User: The target is a sulfurtransferase TusA family protein from a Candidatus Rokubacteria bacterium, possibly just one domain.

Target sequence: MPGADLKLDCVGLFCPMPVLKTREAMRRLEPGQILEMTSDDPASEADVRSWTTRTGNELMEIDRNGATFRFLIRKAR

Starting nanobody, numbered sequentially along its chain: QVQLQESGGGLVQPGGSLRLSCAASGDISDFLLLGWYRQSPGKQRELVATIHHSGYRRHVYSVKGRFTISRENAKNAWYLQMNSLKPEDTGVYYCHAISWEFDESWGQGTQVTVSS

The predicted pose of the binder on its target:
């Protein structure tokens, strides 16, 4: 799997904070670069799926280990 | 910006119930998060409950089991059912909405007073 260009830890945060921080982190990336975001908020999968669809960014991967989600998101051109 | 208006506040005895309503001026089906906050005199505004666009609901510990947030997209409204009210629940209650652009909208507030 491609490595991430930036890692963002949102464990302990609740909606809207993980997605808000994802947007802020994406501003630091160039098109094509990859953000890894981790979260233990049950709402995060639905938020990330909707946010990436709305913004046109690519949701590359969702992994779950226990209560923790790991998302890989590629910034759109 | 969507405009929000609360209703349903009032004076109630401990152990009583109230139902707060938030009416929105526009379509709420496309918001990230809808919620209720409250503020007691001299204190900061605090979260009470949220309802997520996926339907997931969150209530803060102090109100869990007593308050229930719900929504009616067709009426552009959401609600807070408050049961087993305590004097500590006294305050001004505000409805709150967060768009997918993270714009926040607030109501003007409705007073809830629980007399001891």
């Amino acid at each position: 799997m491609p490595g991430a260009d930036l890692k963002l830890d949102c464990v302990g945060l609740f909606c809207p904070m993980p997605v808000l921080k994802t947007r802020e982190a994406m501003r630091r990336l160039e098109p094509g670069q990859i953000l890894e975001m981790t979260s233990d908020d049950p709402a995060s999968e639905a938020d990330v799926r909707s946010w990436t669809t709305r913004t046109g960014n690519e949701l590359m991967e969702i992994d779950r280990n226990g209560a923790t989600f790991r998302f890989l998101i590629r910034k759109a051109r | 910006q969507v405009q929000l208006q609360e209703s349903g506040g009032g004076l109630v005895q401990p152990g009583g119930s109230l139902r707060l309503s938030c009416a929105a001026s526009g379509d709420i089906s496309d918001f990230l998060l809808l919620g209720w906050y409250r503020q007691s005199p001299g204190k900061q505004r605090e979260l009470v409950a949220t309802i997520h666009h996926s339907g997931y609901r969150r209530h803060v510990y102090s109100v869990k089991g007593r308050f229930t947030i719900s929504r009616e997209n067709a009426k552009n409204a959401w609600y807070l059912q408050m049961n087993s009210l305590k004097p500590e629940d006294t305050g001004v209650y505000y409805c709150h909405a967060i768009s997918w652009e993270f714009d926040e909208s607030w109501g003007q507030g409705t007073q809830v007073t629980v007399s001891s």

Where is the site?

Expert: It spans the target's helical residues Pro16, Val19, Leu20, Arg23, Ala43, Ala46, Asp47, Ser50, Trp51 and Arg54, plus loop residues Phe14, Cys15 and Pro42. All structures and binding outcomes here are computed, with no experiment behind them.

User: With this nanobody as the template, what about phenylalanine in place of Trp100 and leucine in place of Phe102, in CDR3?

Expert: Predicted affinity decreases sharply, and no reliable pose emerges. In the template, Trp100 rests on target Ser50, Trp51 and Arg54, while Phe102 covers Pro16, Val19, Leu20 and Arg23. Smaller side chains may underfill these surfaces.

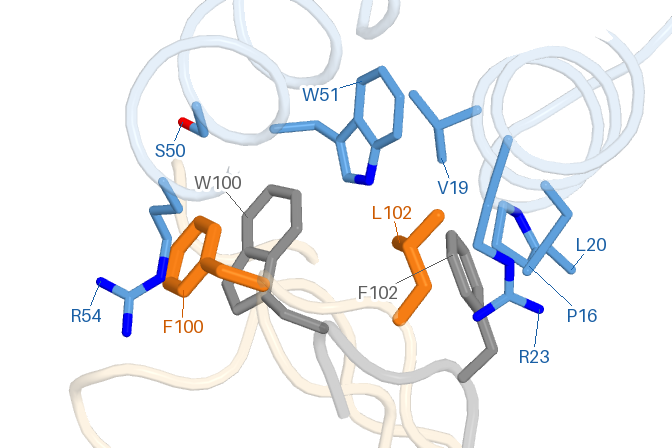
Phe100 and Leu102 near target Trp51 and Leu20, with old side chains gray, new ones orange and target residues blue. Here and below, any dashes link polar atoms that lie close in one sampled model; the text follows the consensus of the predictions, so the two can differ.

User: Serine in place of Asp30 in CDR1, and proline in place of Tyr56 in CDR2?

Expert: Predicted affinity holds steady, so the template stays. Ser30 only grazes target Arg54, suggesting Asp30's salt bridge there is dispensable. Neither residue at 56 makes lasting contact.

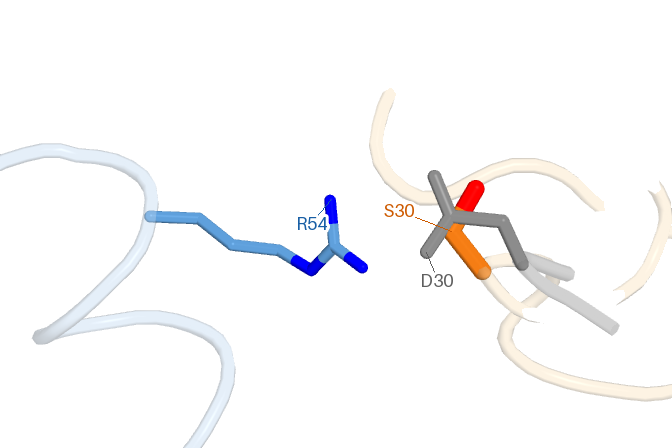
Serine in place of Asp30, beside target Arg54.

User: Arginine in place of Ser54 in CDR2, and methionine in place of Phe102?

Expert: Predicted affinity decreases. The new arginine leans on target Ala46, which binder His53 stops packing against. Met102 keeps target Val19, Leu20 and Arg23 but misses Pro16, perhaps covering less than a flat ring does.

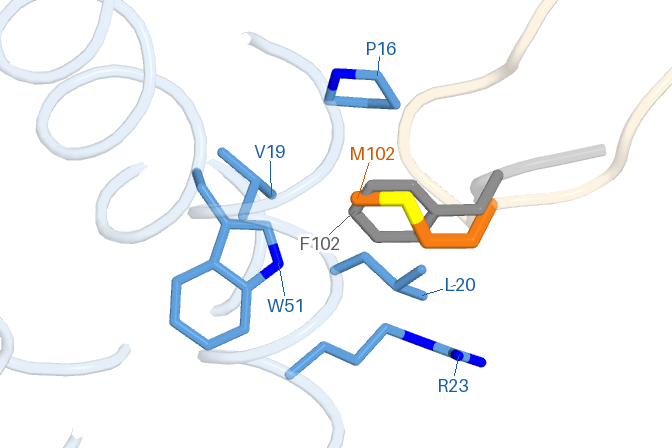
Methionine in place of Phe102, near target Pro16, Val19 and Leu20.

User: Proline in place of Ser54 and tryptophan in place of Phe102?

Expert: The design shows a steep decrease in predicted affinity and no dependable pose. Proline may strain CDR2, or tryptophan may crowd the patch around target Leu20.

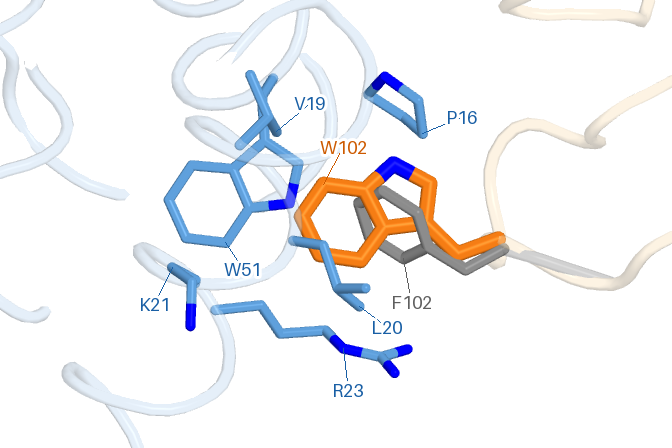
Trp102 overlaid on the template's pose, near target Val19, Leu20 and Arg23.

User: Lysine in place of Arg58 in CDR2, and tyrosine in place of Trp100?

Expert: Predicted affinity decreases greatly, leaving the pose uncertain. Arg58's flat guanidinium group suits the ring of target Phe14, and Trp100's double ring offers target Trp51 a broad surface. Both replacements offer less.

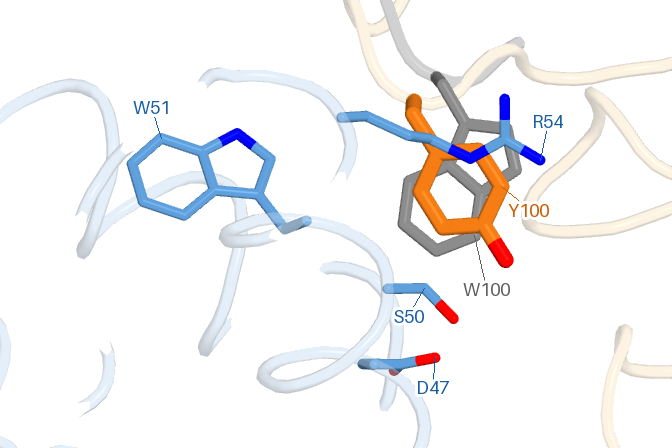
Tyrosine in place of Trp100, near target Ser50, Trp51 and Arg54.

User: Valine in place of both Arg58 and CDR3's Ile98?

Expert: There is a decrease in predicted affinity. Val58 loses target Phe14, and Val98 only brushes Pro16, where isoleucine packs. Both seem too short.

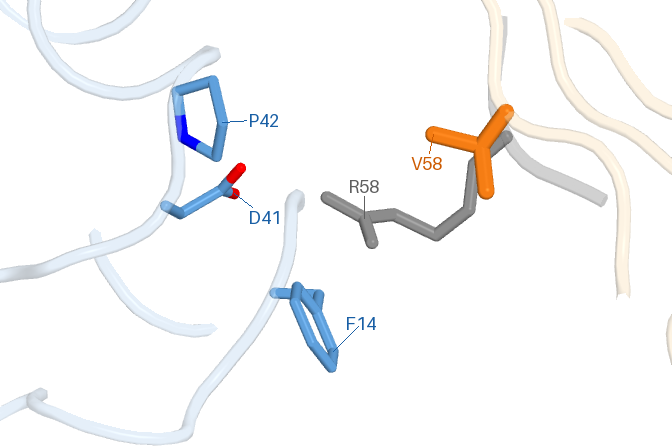
Valine in place of Arg58, near target Phe14.

User: Tyrosine in place of Trp100 and asparagine in place of Phe102?

Expert: Predicted affinity decreases sharply, with no trustworthy pose. Position 100 shrinks, and polar asparagine is probably a poor match for target Val19 and Leu20.

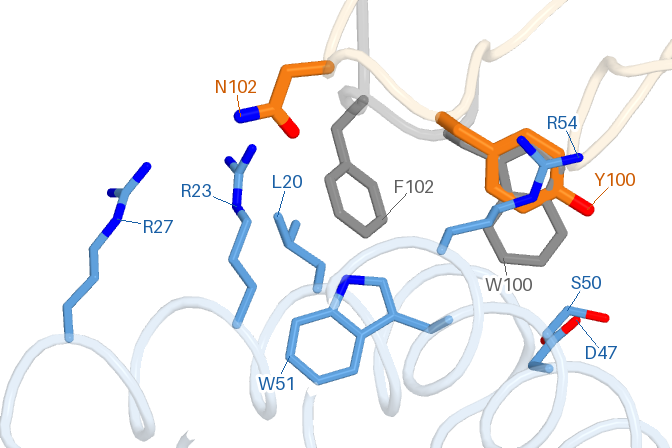
Tyr100 and Asn102 overlaid on the template's pose, near target Trp51 and Leu20.

User: Isoleucine in place of His53 and glycine in place of Ser54, in CDR2?

Expert: A large decrease in predicted affinity follows. His53 packs against target Ala46 and hydrogen-bonds to Asp47, and Ile53 does neither. A nonpolar group beside that carboxylate may be costly, or Gly54, which has no steady contact, may loosen the loop.

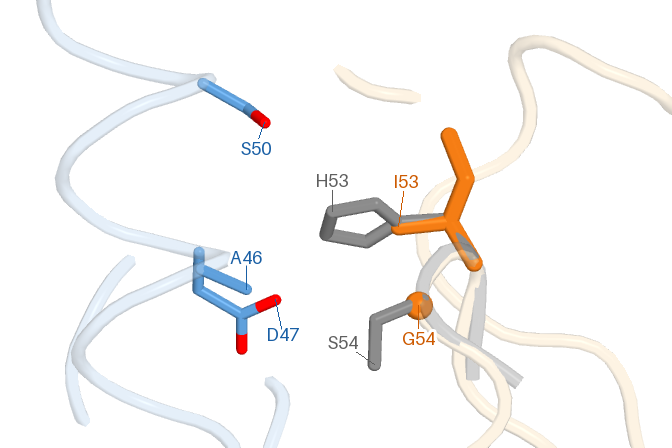
Ile53 and Gly54 near target Ala46 and Asp47.

User: Alanine in place of Ser54 and threonine in place of Arg57, in CDR2?

Expert: Predicted affinity increases, and this design becomes the template. Ala54 skims target Ala46 as serine does, and position 57 stays off the target. Binder Tyr56 now meets target Ala43, so the loop may settle better, though neither mutation is isolated.

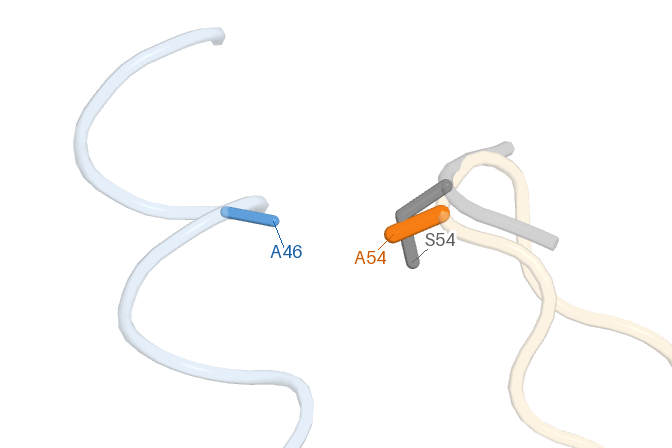
Alanine in place of Ser54, beside target Ala46.

User: Methionine in place of Leu34 in CDR1, and threonine in place of His52 in CDR2?

Expert: Predicted affinity increases greatly, so both mutations join the template. The contacts don't explain it. Thr52 keeps target Cys15 but gives up histidine's contact with Ala43 and hydrogen bond to Asp47. Binder Asp30 loses its salt bridge, and position 34 has no lasting contact either way.

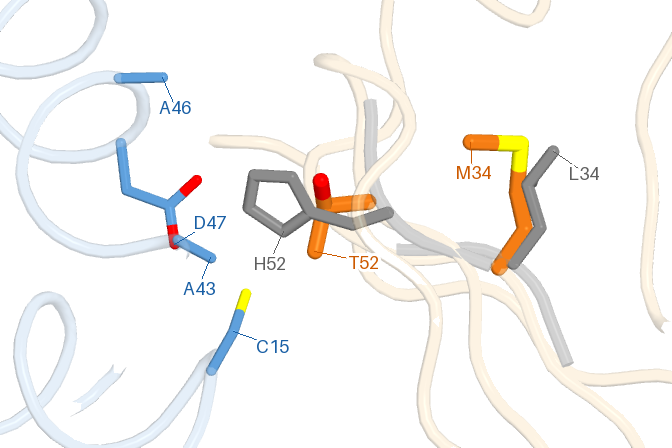
Thr52 and Met34, with target Cys15, Ala43 and Asp47.

User: Tyrosine in place of Leu32 and alanine in place of Leu33, in CDR1?

Expert: Predicted affinity decreases heavily. Both leucines cover target Cys15 and Pro16. Tyr32 adds Val19 and a hydrogen bond to Asp47, but Ala33 hardly reaches Cys15. Lost packing or tyrosine's bulk may outweigh the gains.

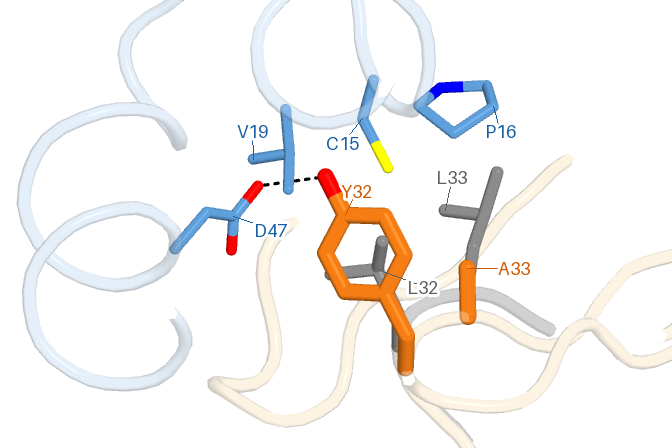
Tyr32 and Ala33 near target Cys15, Pro16 and Asp47.

User: Valine in place of Leu32 and methionine in place of Trp100?

Expert: The decrease in predicted affinity is large. Val32 loses target Cys15 and Met100 loses target Trp51. Binder Asp30's salt bridge returns, but apparently cannot replace that nonpolar packing.

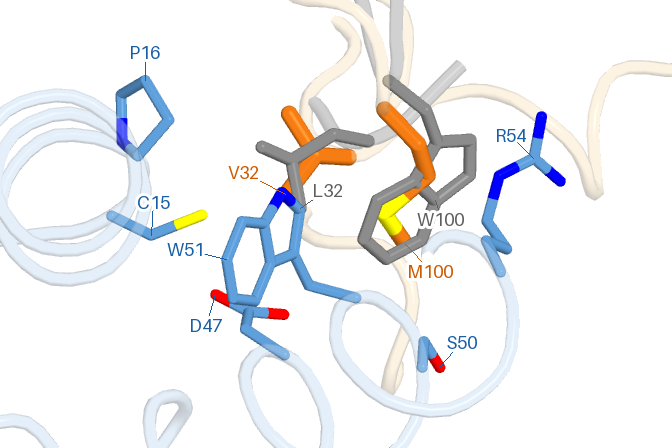
Val32 and Met100 near target Cys15 and Trp51.

User: Arginine in place of Leu33 and phenylalanine in place of Ile98?

Expert: Predicted affinity is essentially unchanged, and the template stays. Arg33 still lies against target Cys15 and Pro16, adding a hydrogen bond to Cys15's backbone, while Phe98 keeps Pro16. Larger side chains seem tolerated here.

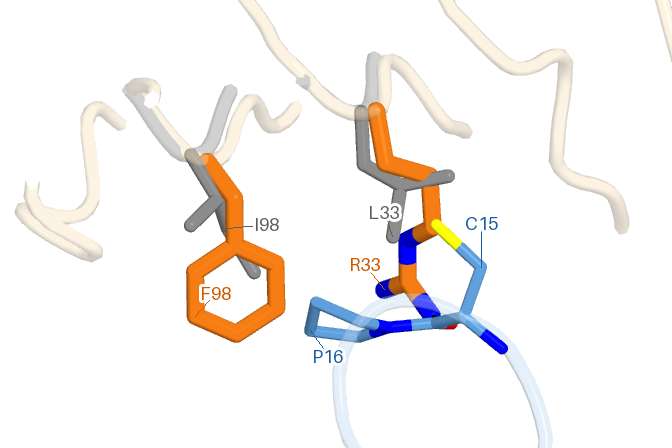
Arg33 and Phe98 beside target Cys15 and Pro16.

User: Proline in place of Leu33 and isoleucine in place of Trp100?

Expert: Predicted affinity decreases steeply, and the pose moves. Pro33 retains target Cys15 and Pro16, but Ile100 loses all of tryptophan's contacts, which suggests the large ring anchors the nanobody.

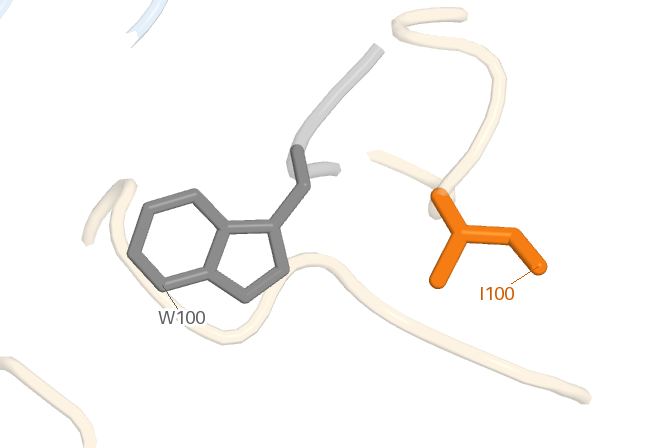
Isoleucine in place of Trp100, with the old binder overlaid on the new pose and no target residue close enough to draw.

User: Asparagine in place of Leu32 and tyrosine in place of Phe102?

Expert: This brings a sharp decrease in predicted affinity and no credible pose. Both mutations add polar groups at largely nonpolar contacts, around target Pro16 and Leu20, where burying them may be costly.

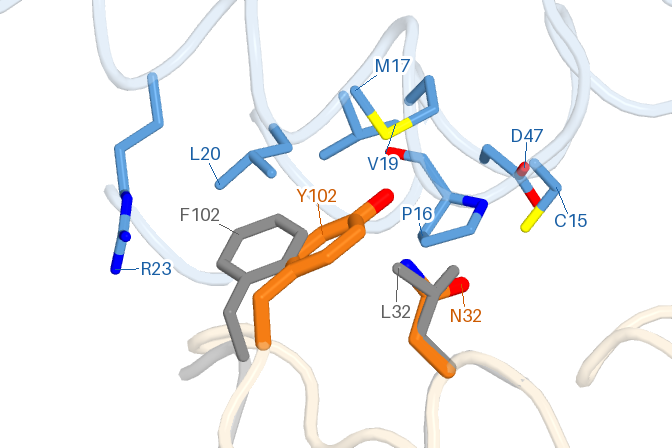
Asn32 and Tyr102 overlaid on the template's pose, near target Pro16 and Leu20.

User: Isoleucine in place of Leu33 and asparagine in place of His53?

Expert: Predicted affinity stays about level, and the template is kept. Ile33 preserves target Cys15 and Pro16, while Asn53 lets go of Ala46 and Asp47. Histidine's hydrogen bond thus looks replaceable, perhaps offset as binder Leu32 gains target Val19 and binder Trp100 gains Asp47.

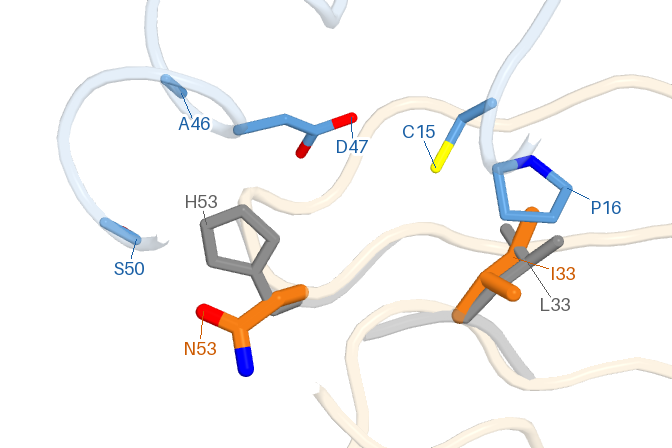
Ile33 and Asn53 near target Cys15, Pro16 and Asp47.

User: Tryptophan in place of Ser29 in CDR1, and valine in place of Phe102?

Expert: Predicted affinity decreases strongly, and no convincing pose remains. Tryptophan could disturb Ser29's backbone hydrogen bond to target Arg54, and valine is probably too small to span Val19, Leu20 and Arg23.

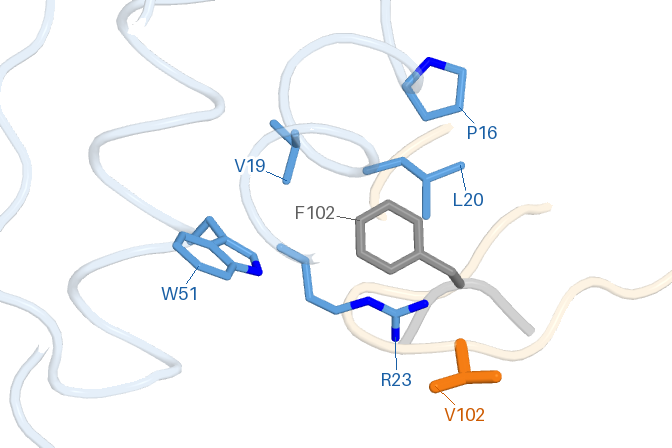
Val102 overlaid on the template's pose, near target Val19, Leu20 and Arg23.

User: Isoleucine in place of Thr52 and leucine in place of Ile98?

Expert: Predicted affinity decreases by a wide margin. Ile52 keeps target Cys15 and adds Ala43, and Leu98 keeps Pro16, so the contacts offer no clear reason.

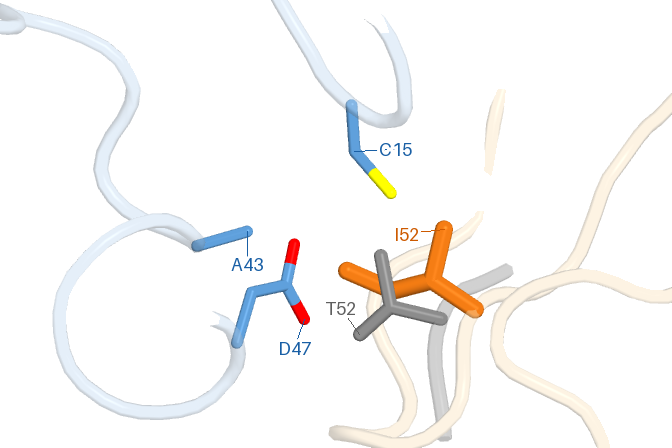
Isoleucine in place of Thr52, near target Cys15, Ala43 and Asp47.

User: Which design is best overall, and what does this target want?

Expert: The best carries Met34, Thr52, Ala54 and Thr57, with a confidently modelled interface and far higher predicted affinity than the start.

Final sequence: QVQLQESGGGLVQPGGSLRLSCAASGDISDFLLMGWYRQSPGKQRELVATITHAGYTRHVYSVKGRFTISRENAKNAWYLQMNSLKPEDTGVYYCHAISWEFDESWGQGTQVTVSS

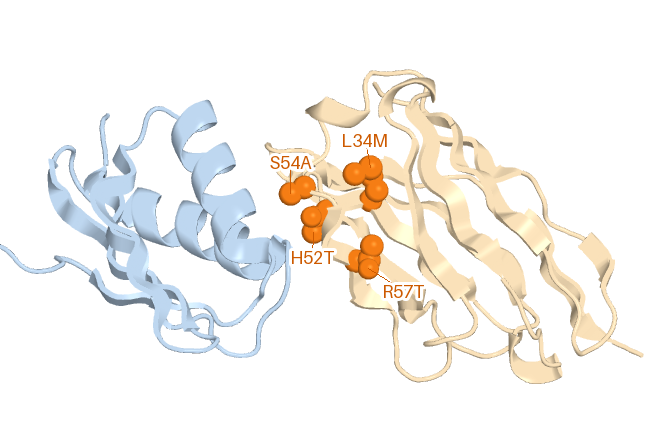
The final complex, with the target pale blue, the binder pale orange and the changed side chains as orange spheres.

The predictions favor two aromatic anchors in CDR3: Trp100 against target Ser50, Trp51 and Arg54, and Phe102 against target Val19, Leu20 and Arg23. Every design replacing either loses predicted affinity, although each also carries another mutation.

Around target Cys15 and Pro16, they favor binder Leu32, with enough side chain at 33 and 98 to maintain packing. In CDR2, they favor Arg58 against target Phe14, small Thr52 and Ala54, and a polar residue at 53 near target Asp47.

They weigh against shrinking the anchors, adding polar groups at 32 or 102, and chasing hydrogen bonds or salt bridges at the expense of nonpolar fit.